Mutating a minibinder against a pyridoxamine 5'-phosphate oxidase family protein

The target was a pyridoxamine 5'-phosphate oxidase family protein from Desulfovibrionaceae, or possibly one domain of it.

Target sequence: MLDTILAFLASRDLGVLATADAAAPHCSLMAYVMTPDGHICMATLPDTRKWRNVLGNPEVSLLVDNRELLPALGRESLTAVTVTGRHTPFPDPAEDDAAKRLLAERHGHLGGILTRPEARIIRIRPTAYQLVEGPVRSRVMAAAPSGDRPA

Starting minibinder, 88 residues: MIYPKSKLRKVIDKIEERVNKNPSISEEQKKAFEKVAKALFKALDNVKKGLTRDSFEAILRFLMVKEGISLKNQQIIVKIALEVLDAQ

The site was largely helical, taking in the target's Ala7 and Phe8, a stretch from Leu69 to Ser77, and Arg106. The binder met it with helix 3, part of helix 2 and a loop. Every structure and outcome here reflects a computed view of the interface, not a laboratory measurement. Each design added one mutation to the incumbent, the best design so far, and was compared with it.

1. F62K put lysine in place of a helix 3 phenylalanine that lay against the target's Phe8, Leu73 and Ser77. The prediction was that binding would be severely compromised. The variant could not be placed on the target with confidence, so its contacts were unknown, but a charged group was probably costly in this largely nonpolar patch.

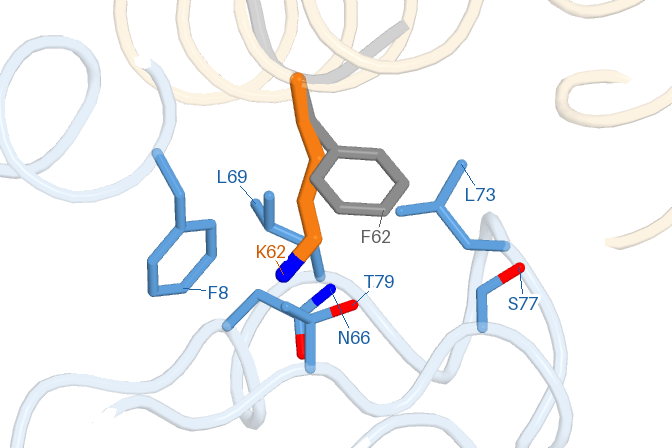
F62K, overlaid on the earlier design's pose, with the old side chain gray, the new one orange and target residues including Phe8, Leu73 and Ser77 blue. Throughout, dashed lines are the polar contacts of just the one model drawn; only those that persist from model to model count as bonds in the text.

2. D86N neutralized an aspartate in binder helix 4 that had no lasting contact with the target. Predicted affinity stayed about the same, and the incumbent remained. The asparagine made no steady contact either, suggesting that the position lay outside the interface.

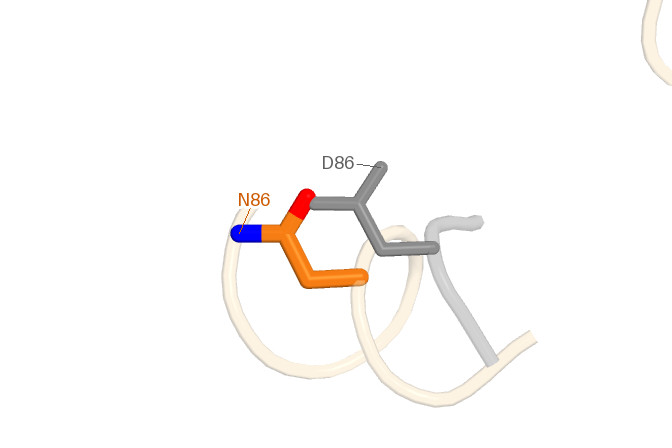
D86N, with no target residue near enough to draw.

3. S55I replaced a helix 3 serine that did not consistently touch the target. The variant was expected to surpass the incumbent in binding, and the mutation was carried forward. Ile55 rested against the target's Glu68 and Leu69, probably covering nonpolar surface that the small, polar serine had left open.

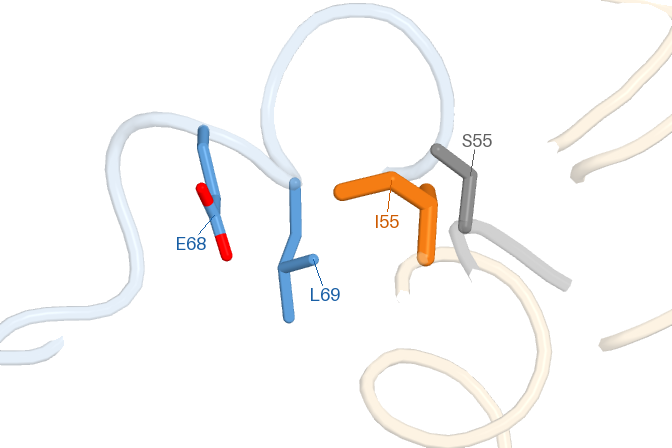
S55I beside the target's Glu68 and Leu69.

4. A43G removed the methyl group with which this helix 2 residue met the target's Ala72. Modelled binding was badly compromised. Glycine only grazed Ala72, and its flexibility may also have made the helix less stable.

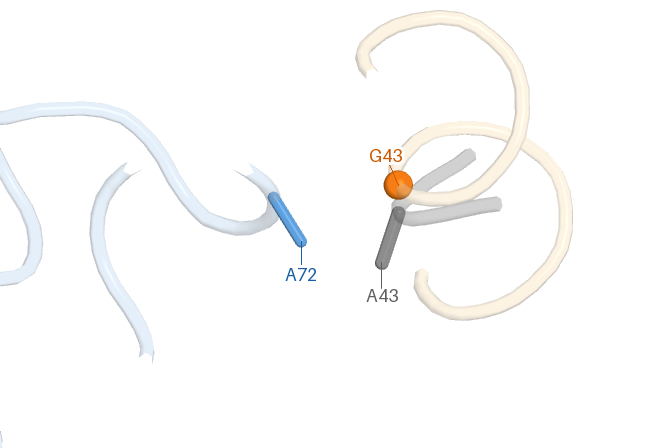
A43G with the target's Ala72.

5. A43M gave the same alanine, opposite the target's Ala72, a long, flexible side chain. Predicted affinity went down. Methionine still touched Ala72, but the binder's Arg61 lost a contact it had been making with the target's Ser11. The extra bulk may have shifted the binder, and alanine seemed to fit this spacing better than either substitute.

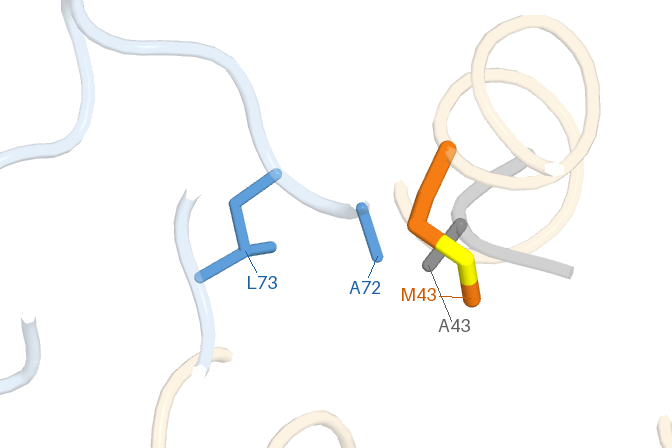
A43M near the target's Ala72 and Leu73.

6. V65F exchanged a helix 3 valine, which touched the target's Ala7, for an aromatic residue. This design was expected to fall short of the incumbent in binding. Phe65 reached the target's Thr4 and Phe8 as well as Ala7, so the contacts did not explain the decline.

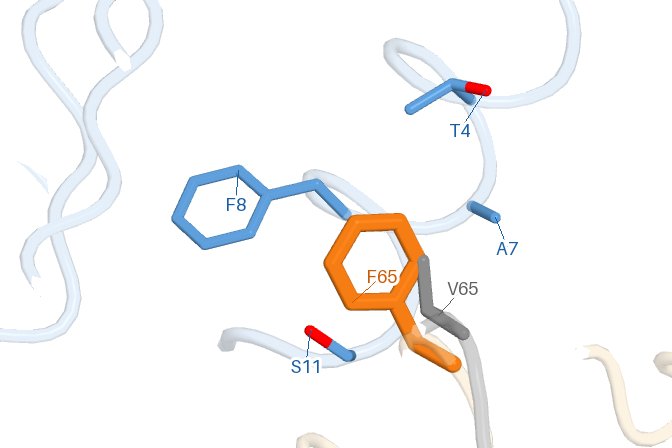
V65F among the target's Thr4, Ala7, Phe8 and Ser11.

7. L63F enlarged a helix 3 leucine that sat against the target's Leu73. Binding was predicted to suffer greatly. The new ring still met Leu73, but the binder's neighboring Phe62 lost contact with the target's Phe8. A bulky, rigid side chain here may have disturbed the fit next door.

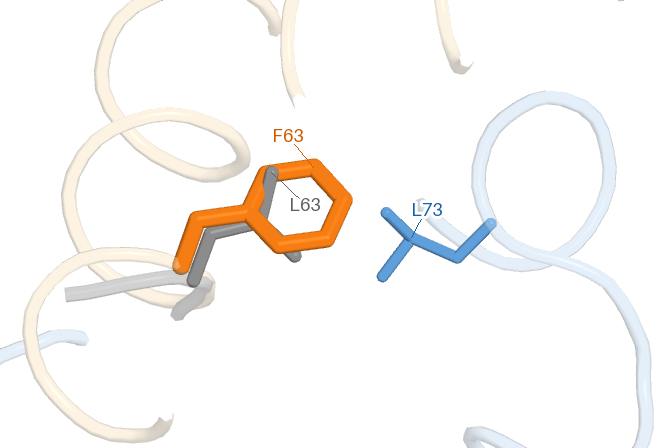
L63F beside the target's Leu73.

8. V65D put a negative charge where the binder's valine met the target's Ala7. Predicted affinity fell. Aspartate only brushed the target's Thr4 and Ala7, while binder Phe62 parted from target Phe8 and binder Arg61 moved away from target Arg106. Together with V65F, this suggested a preference for a modest nonpolar side chain.

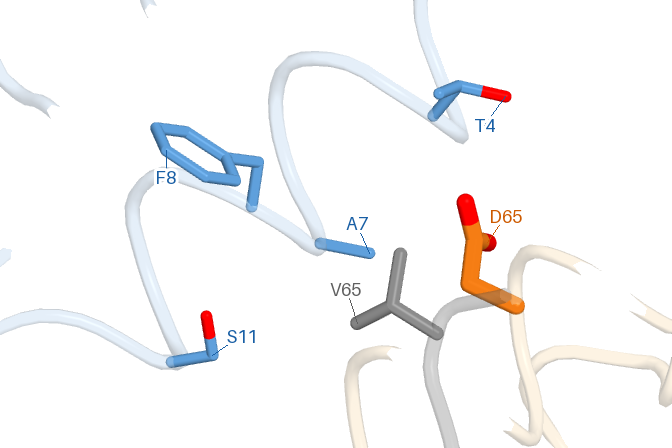
V65D with the target's Thr4, Ala7, Phe8 and Ser11.

9. I59M swapped a branched helix 3 residue, in contact with the target's Leu69, for an unbranched one. The variant was expected to roughly equal the incumbent in binding and was not kept. Met59 touched the target's Leu73 instead. Binder Phe62 gained the target's Leu69 and Thr79, while binder Ile55 lost Leu69, so the changes may have cancelled out.

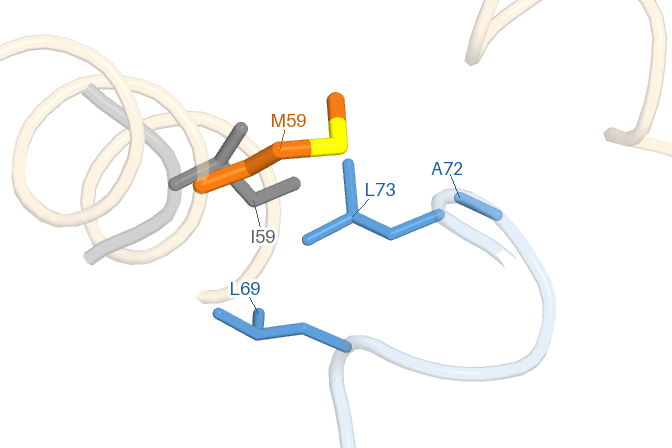
I59M near the target's Leu69, Ala72 and Leu73.

10. D54R reversed the charge of a helix 3 aspartate that had no stable target contact. Modelled binding improved, and this design, carrying S55I and D54R, became the incumbent. Arg54 formed salt bridges with the target's Asp13 and Glu68. Their attraction apparently outweighed any repulsion from the target's nearby Arg12, and removing an acid from beside them may also have helped.

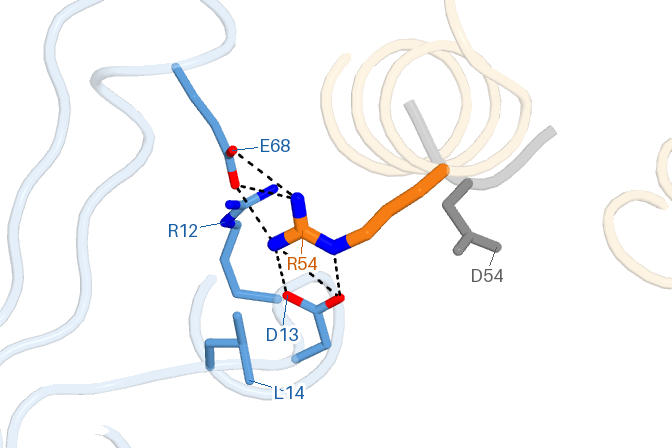
D54R among the target's Arg12, Asp13, Leu14 and Glu68.

11. R61H replaced a helix 3 arginine that touched the target's Ser11 and lay near the like charge of its Arg106. Predicted affinity dropped sharply. Histidine kept the Ser11 contact and removed the apparent repulsion, so the contacts offered no explanation for the loss.

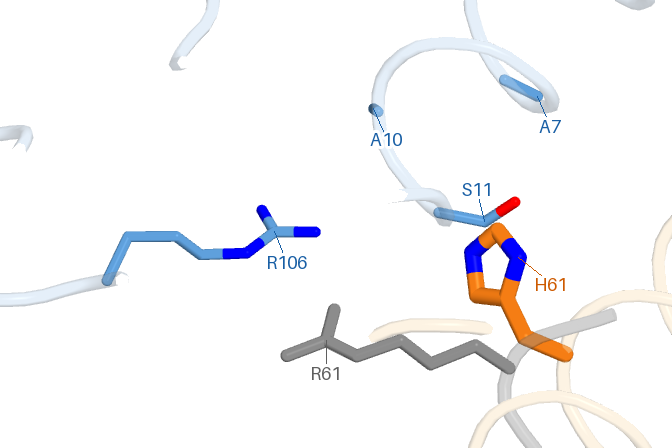
R61H with the target's Ala7, Ala10, Ser11 and Arg106.

12. F62H put a smaller, more polar ring where phenylalanine met the target's Phe8, Leu73 and Ser77. The design was expected to bind about as well as the incumbent, which stayed in place. His62 retained only Leu73, and the binder's Leu63 lost its own contact with that residue. Given the lysine result, a flat, mostly uncharged ring may have mattered more than any particular contact.

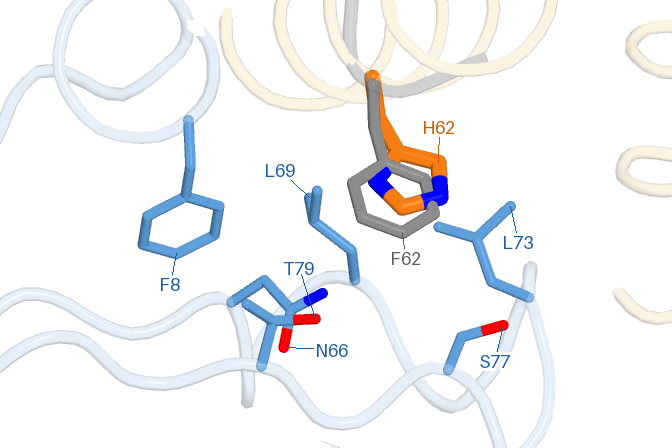
F62H amid target residues including Phe8, Leu73 and Ser77.

13. I55L moved the branch point of the binder side chain lying against the target's Glu68 and Leu69. Computed binding was essentially untouched, and isoleucine was retained. Leucine met Glu68 but not Leu69, suggesting that nonpolar bulk counted for more here than exact shape.

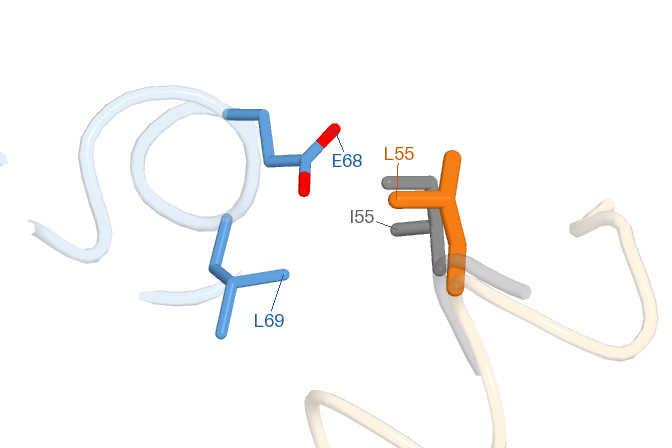
I55L beside the target's Glu68 and Leu69.

14. R61D reversed the charge of the binder arginine next to the target's Ser11 and Arg106. Predicted affinity went down. Aspartate scarcely reached Ser11 and formed no salt bridge with Arg106. As histidine had also fared poorly, arginine's length may have been what suited this position.

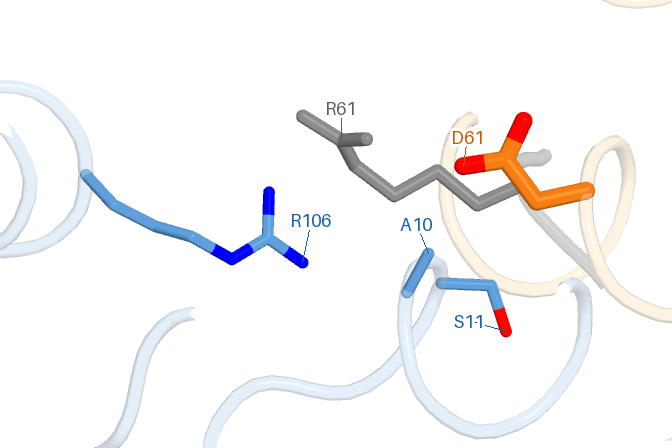
R61D near the target's Ala10, Ser11 and Arg106.

15. A58G stripped the methyl group from a helix 3 alanine that touched the target's Leu69. The variant was expected to surpass the incumbent in binding and took its place. Gly58 only skimmed the target's Arg12 and Leu69, but the binder's Ile59 gained contact with the target's Ala72 and Leu73. Losing the methyl probably let the helix settle closer.

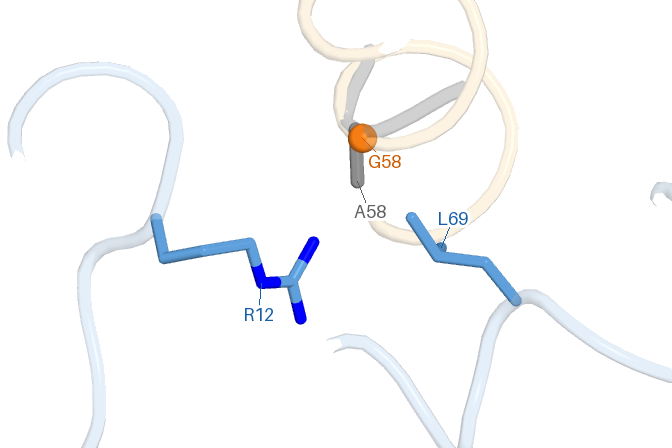
A58G with the target's Arg12 and Leu69.

16. I59W placed tryptophan where the binder's isoleucine now nestled among the target's Leu69, Ala72 and Leu73. Binding was predicted to be greatly weakened. Trp59 kept those contacts and added a hydrogen bond to the Leu69 backbone, but the binder's Ala43 and Val47 both lost Ala72. The large ring probably wedged that part of the binder away.

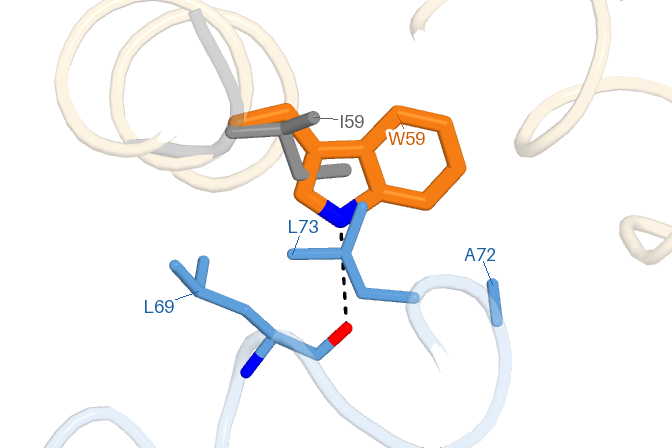
I59W among the target's Leu69, Ala72 and Leu73.

The best design overall was design 15, which combined D54R, S55I and A58G. It had a confidently modelled interface and was predicted to bind far better than the starting minibinder.

Final sequence: MIYPKSKLRKVIDKIEERVNKNPSISEEQKKAFEKVAKALFKALDNVKKGLTRRIFEGILRFLMVKEGISLKNQQIIVKIALEVLDAQ

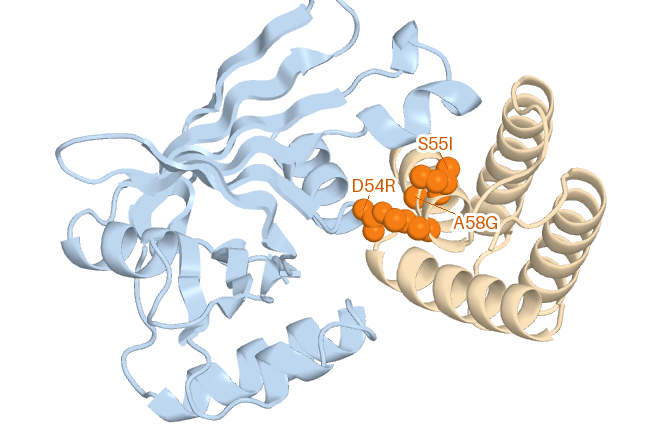
The final complex, with the target pale blue, the binder pale orange and side chains that differ from the start as orange spheres.

Against this target, the predictions favored a largely nonpolar face on binder helix 3. It offered isoleucine or leucine at 55 by the target's Glu68, medium-sized side chains at 59 and 63 over the target's Leu69 and Leu73, an aromatic ring at 62, and valine at 65 against the target's Ala7. They also favored glycine at 58, arginine at 54 to pair with the target's Asp13 and Glu68, and arginine at 61 despite the like charge nearby. The binder's Ala43, Asn46 and Val47 gathered around the target's Ala72, with Asn46 hydrogen bonding to its backbone, although positions 46 and 47 were never varied.

The predictions disfavored lysine at binder position 62, aspartate at 65, shorter residues at 61, glycine at 43, and extra bulk at 43, 59, 63 or 65. Larger side chains at those positions kept or added contacts of their own, but often at a cost elsewhere in the interface.